Side-chain swaps in an antibody Fv against SdhE

The target is the bacterial FAD assembly factor SdhE: MNNLIKKLQYRSNHRGTKEMDLLIGGFATENLKKMTLEELKEFEILLNFTDKELSSWLVDNKKNNDLENFSISNKIKEFKLKF

The starting Fv is: VH: EVQLVESGGGLVQPGGSLRLSCAASGFTNNEYYDNWVRQAPGKGLEWVGEIGEENGNVTTHYAESVKGRFTISRDDSKNSLYLQMNSLKTEDTAVYYCARVEIIENEDGDYLIRMGPWGQGTTVTVSS VL: DIVMTQTPLSLSVTPGQPASISCKSSQSVQFDPDDIFLNWVLQKPGQSPQRLIYENSNRASGVPDRFSGSGSGTDFTLKISRVEAEDVGVYYCMQVIYALTFGQGTKLEIK

The site combines a helical stretch of SdhE from N3 to N13, the H14 to T17 loop, and further helical residues including D21, T29, K33 and N48. It is rich in basic side chains, and the starting Fv meets K6, K7, R11, K18 and K33 with carboxylates. All structures and binding outcomes here are computed, not measured. Antibody residues carry HC or LC for heavy or light chain, numbered sequentially along each, and residues without a prefix belong to SdhE. Each variant is compared with the parent sequence, the best design up to that point.

HC E54D + HC G109L seems to diminish predicted affinity. In the parent sequence, HC E54 in CDR-H2 lies against R11 and forms a salt bridge with it, while the HC G109 backbone in CDR-H3 hydrogen-bonds to N3. The variant has no reliable pose. A shorter acid might reach R11 poorly, or leucine might strain the loop, but the effects cannot be separated.

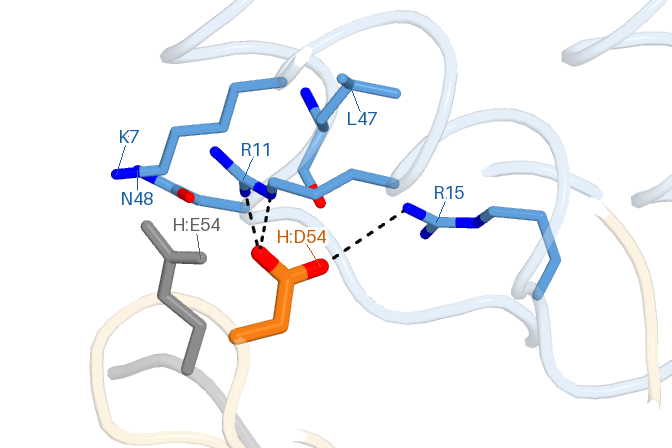
HC E54D near K7, R11, R15, L47 and N48, with the old side chain gray, the new one orange and target residues blue. Throughout, dashed lines are the polar contacts of just the one model drawn; the discussion ignores those that don't recur across predictions.

The mutant HC Y33L + HC I113M is predicted to be strongly affinity-reducing. HC Y33 in CDR-H1 normally rests against Y10 and H14, and HC I113 in CDR-H3 against K6 and Y10. The variant cannot be placed with confidence, so disrupted packing around Y10 is only a plausible reading.

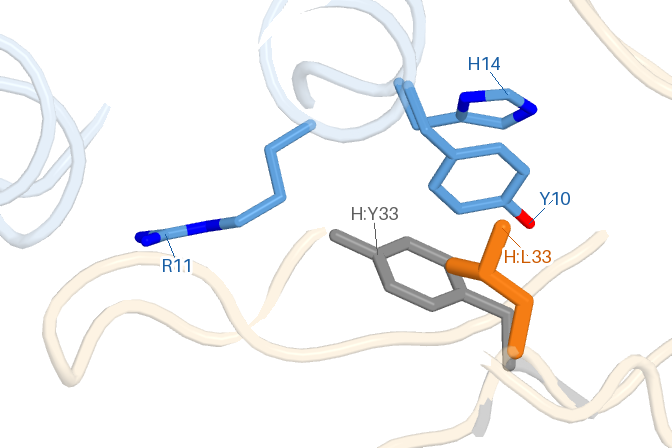
HC Y33L laid onto the earlier design's pose, beside Y10, R11 and H14.

The predicted outcome of HC E54Q + LC I97Y for engagement of SdhE is an improvement. HC Q54 stays against R11 without the charge, and HC E31 moves its salt bridge from K7 to R11. In CDR-L3, LC Y97 gives up Y10, keeps the Q9 contact and backbone bond to N13, and adds a hydrogen bond to T29. HC H61 also settles against G16 and T17. Either swap could be responsible, and both enter the parent sequence.

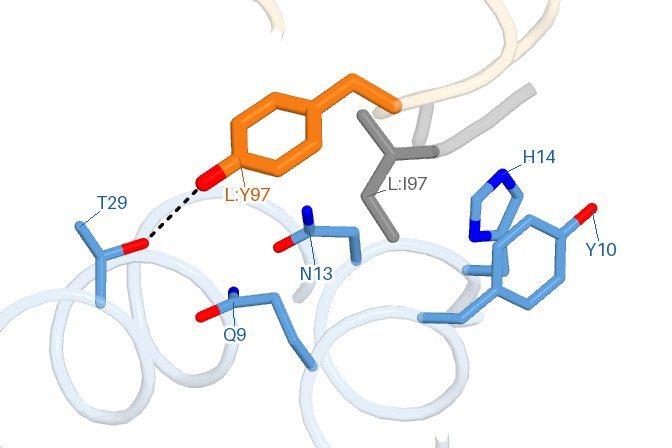
LC I97Y with Q9, Y10, N13, H14 and T29.

HC N55D + HC G109P appears to leave modelled affinity intact. The CDR-H2 aspartate keeps its contact with N48 and adds a hydrogen bond, while proline loses the backbone bond to N3. These changes may cancel, or both may matter little. Neither is kept.

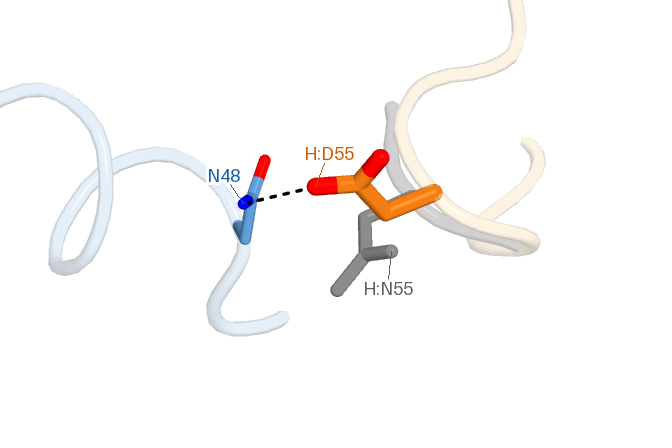
HC N55D beside N48.

HC E50I is classed as affinity-reducing in the prediction. This CDR-H2 glutamate lies against H14, which isoleucine only grazes. HC H61 also leaves G16, and LC V96 loses its backbone bond to H14. New hydrogen bonds from HC Q54 do not make up the difference, suggesting that a branched aliphatic residue supports the target loop poorly.

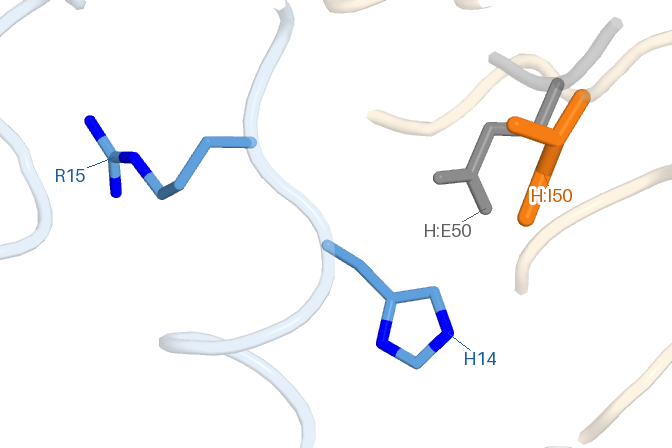
HC E50I with H14 and R15.

For HC D110S, the computed outcome is essentially no change in engagement. Aspartate and serine both sit at the fringe of N3, so this CDR-H3 charge seems dispensable. The parent sequence stays as it is.

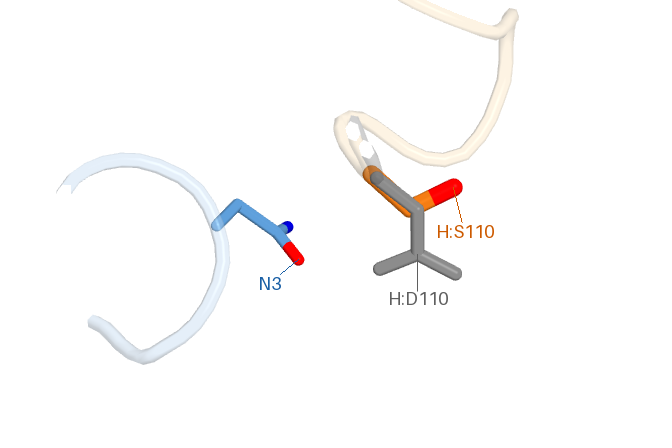
HC D110S beside N3.

HC E31Y + LC Y97N seems to diminish predicted affinity sharply. The pair removes the CDR-H1 acid that bridges to R11 and the ring that lies on Q9 and bonds to T29. Asparagine is probably too short to do the tyrosine's job, but no trustworthy pose emerges, and neither swap can be singled out.

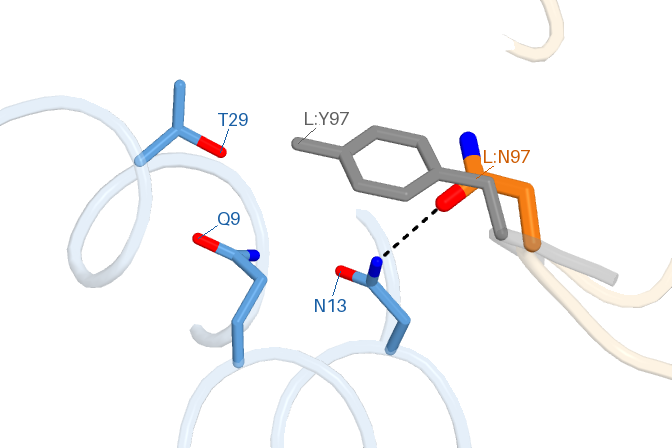
LC Y97N with Q9, N13 and T29.

The mutant LC D35N + LC Y97F comes out affinity-neutral in the model and is not kept. The CDR-L1 asparagine loses the salt bridge to K6, and phenylalanine retains the Q9 and N13 contacts but has no hydroxyl for T29. Either those polar links are modest contributors, or new contacts elsewhere, with R15 and L4, compensate.

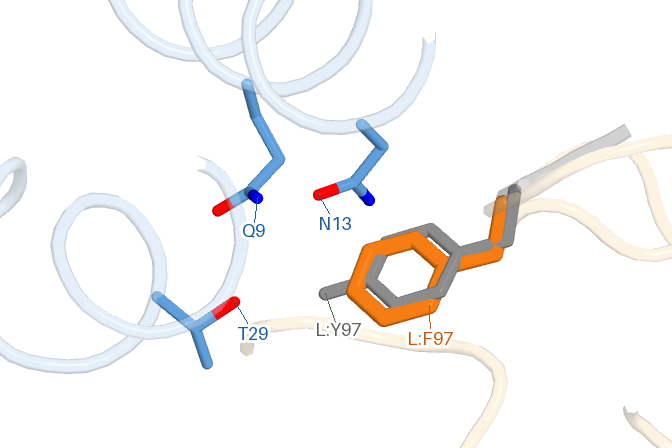
LC Y97F with Q9, N13 and T29.

The predicted effect of LC V96I on engagement is an improvement, and the swap is carried forward. Both residues make the same backbone hydrogen bond from CDR-L3 to H14, so the contacts do not explain the gain. The extra carbon may help pack the antibody's own loop.

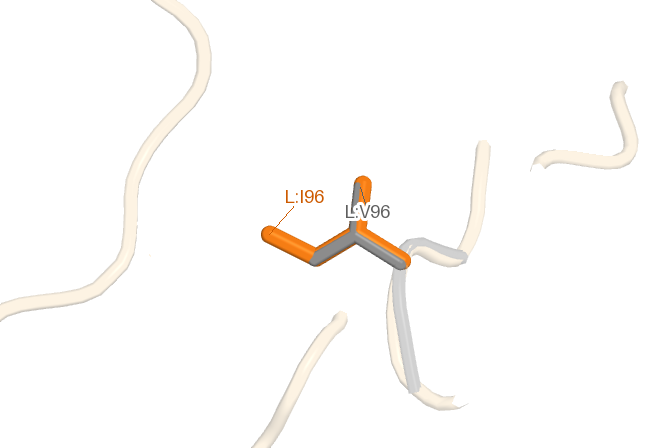
LC V96I, with no target residue near enough to draw.

HC E50Y seems to preserve predicted affinity. Tyrosine maintains the packing against H14 and adds hydrogen bonds to the backbone of H14 and R15. There is apparently room for a ring, but the added bonds bring no net benefit, perhaps because they replace bonds to water. The parent sequence keeps glutamate.

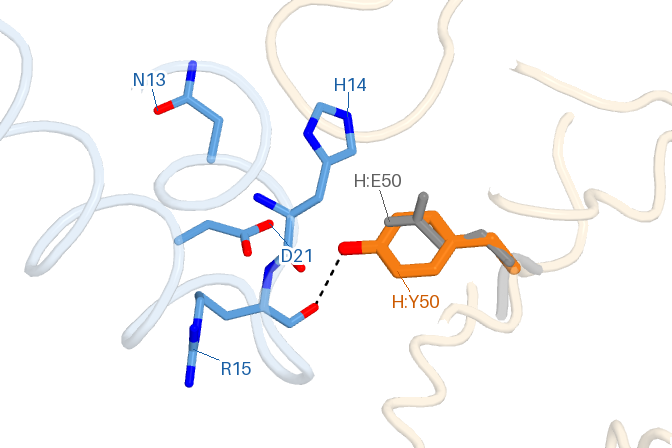
HC E50Y with N13, H14, R15 and D21.

HC Y111P + LC Y98H is computed to be affinity-reducing. In CDR-H3, proline loses the tyrosine's packing and hydrogen bond with K7, lying instead against N2, N3 and K6. In CDR-L3, histidine gains hydrogen bonds to D21 and the N13 backbone but gives up packing against D21 and L22. The pose shifts, parting HC E31 from R11 and HC Y33 from H14. One or both tyrosines may help set the docking orientation.

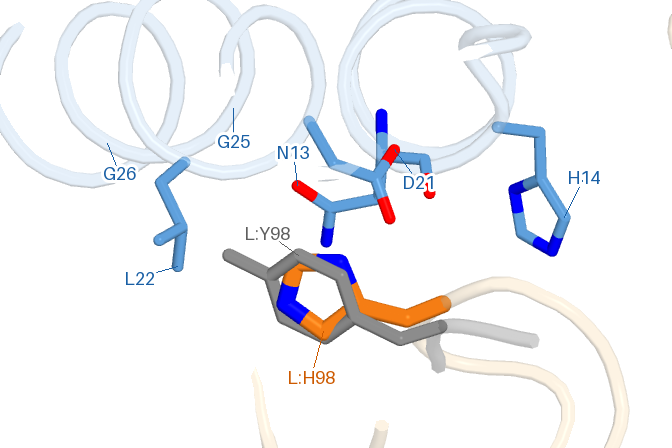
LC Y98H with N13, H14, D21, L22, G25 and G26.

The modelled outcome of HC E31Y + HC E50R for engagement is a large loss. HC Y31 lies against K7 and R11 but cannot form the salt bridge, and HC Q54 also leaves R11. HC R50 keeps H14, bonds to the R15 backbone and pairs with D21, while HC H61 loses its hold on R15 and T17. Removing two acids and adding a base probably suits this basic surface badly. HC E31Y has now appeared in two large losses, though neither isolates it.

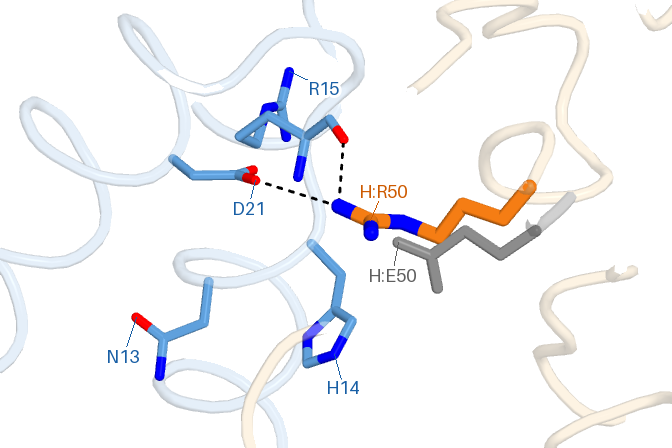
HC E50R with N13, H14, R15 and D21.

HC T59S + HC Y111H appears to leave predicted affinity intact and is not retained. In CDR-H2, serine only brushes H14, as threonine does. Histidine preserves the tyrosine's packing against N3 and K7 and its backbone bond to K6, trading a hydrogen bond to K7 for one to the N3 backbone. A smaller aromatic ring seems adequate here.

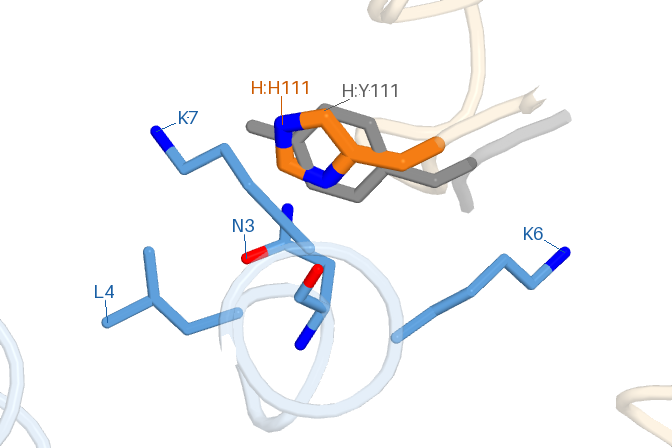
HC Y111H with N3, L4, K6 and K7.

The mutant HC D110S + LC F31Y is predicted to be affinity-enhancing, and both swaps join the parent sequence. HC S110 remains peripheral to N3. In CDR-L1, the new tyrosine keeps I5 and Q9 and lies against K6 instead of K33. Since HC D110S alone is neutral in an earlier background, the tyrosine is the likelier cause, perhaps because a ring with a polar tip suits this partly polar helix face.

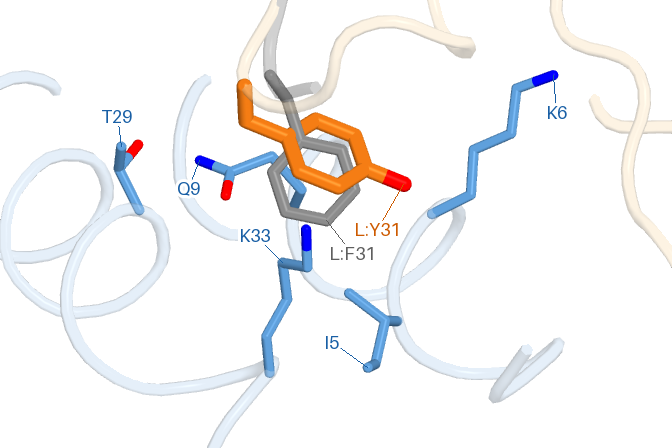
LC F31Y with I5, K6, Q9, T29 and K33.

For HC E50L + HC G109Q, the computed result is a loss of engagement. Leucine makes only glancing contact with H14, whereas glutamine is as marginal to N3 as the glycine now is. HC Y111 also loses its hydrogen bond to K7. The resemblance to HC E50I points toward weakened H14 packing, although the glutamine may contribute.

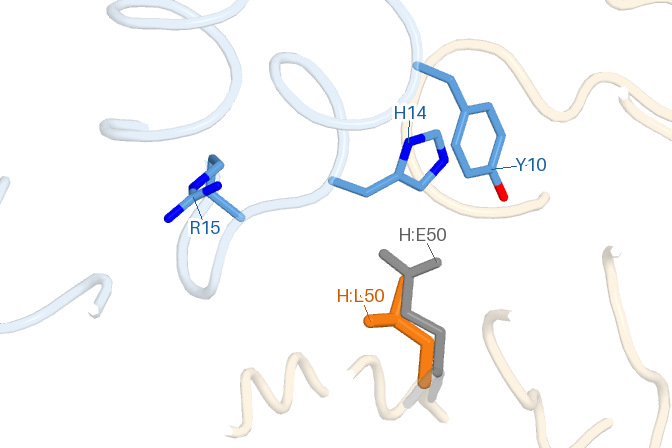
HC E50L with Y10, H14 and R15.

HC Y111E seems to lower predicted affinity. Glutamate still touches N3 and K7 and keeps the backbone bond to K6, but it loses L4, and its hydrogen bond to K7 now goes to the backbone. No salt bridge forms despite the nearby lysines. This position appears to benefit more from a flat ring than from a complementary charge.

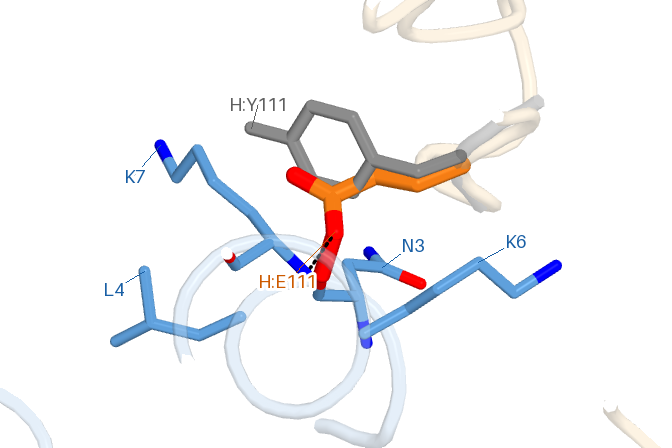
HC Y111E with N3, L4, K6 and K7.

HC Y33T + HC E50A is classed as strongly affinity-reducing in the model. Threonine offers a hydrogen bond to Y10 in place of the ring's packing against Y10 and H14, and alanine makes no lasting target contact. Shrinking both side chains probably leaves H14 without its heavy-chain support.

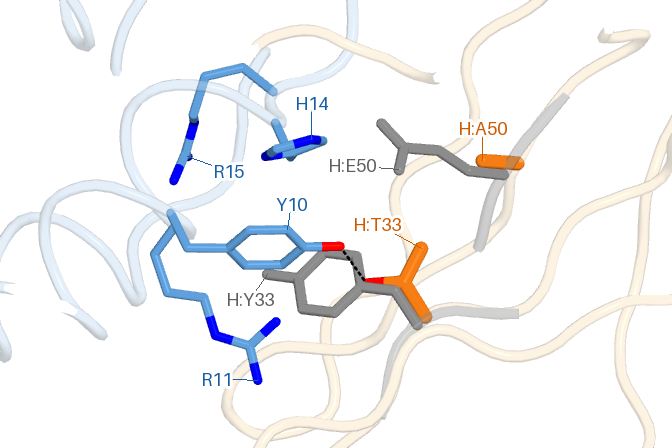
HC Y33T + HC E50A with Y10, R11, H14 and R15.

The best design overall carries HC E54Q + HC D110S + LC F31Y + LC V96I + LC I97Y. It has a confidently modelled interface and ranks far above the start in predicted binding.

Its sequence is: VH: EVQLVESGGGLVQPGGSLRLSCAASGFTNNEYYDNWVRQAPGKGLEWVGEIGEQNGNVTTHYAESVKGRFTISRDDSKNSLYLQMNSLKTEDTAVYYCARVEIIENEDGSYLIRMGPWGQGTTVTVSS VL: DIVMTQTPLSLSVTPGQPASISCKSSQSVQYDPDDIFLNWVLQKPGQSPQRLIYENSNRASGVPDRFSGSGSGTDFTLKISRVEAEDVGVYYCMQIYYALTFGQGTKLEIK

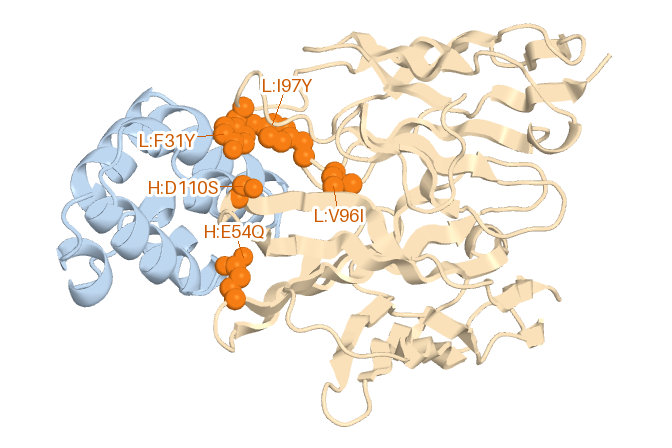
The final complex, with SdhE pale blue, the Fv pale orange and side chains that differ from the start as orange spheres.

The predictions favor a binder that encloses Y10 and H14. HC Y33 touches both, with HC V101, HC I103, HC I113 and LC F37 supplying hydrophobic surface around Y10. HC position 50 does best with glutamate or tyrosine against H14. LC positions 96 to 98 hold N13 and H14 through their backbone, with isoleucine preferred to valine at LC 96, an aromatic ring working at LC 97, and LC Y98 reaching D21 and L22. Along the first helix, the favored side chains are tyrosine at LC 31 and tyrosine or histidine at HC 111.

Around this core, the best model pairs HC E31 with R11, sets HC Q54 against R11 and R15, and meets K6, K18 and K33 with light-chain acids, though not every salt bridge appears essential. The predictions disfavor small or branched aliphatic residues at HC 50 and glutamate at HC 111. On the evidence of paired swaps only, they also argue against replacing HC E31 or HC Y33, or placing arginine at HC 50. Extra hydrogen bonds generally do not repay lost packing in these models.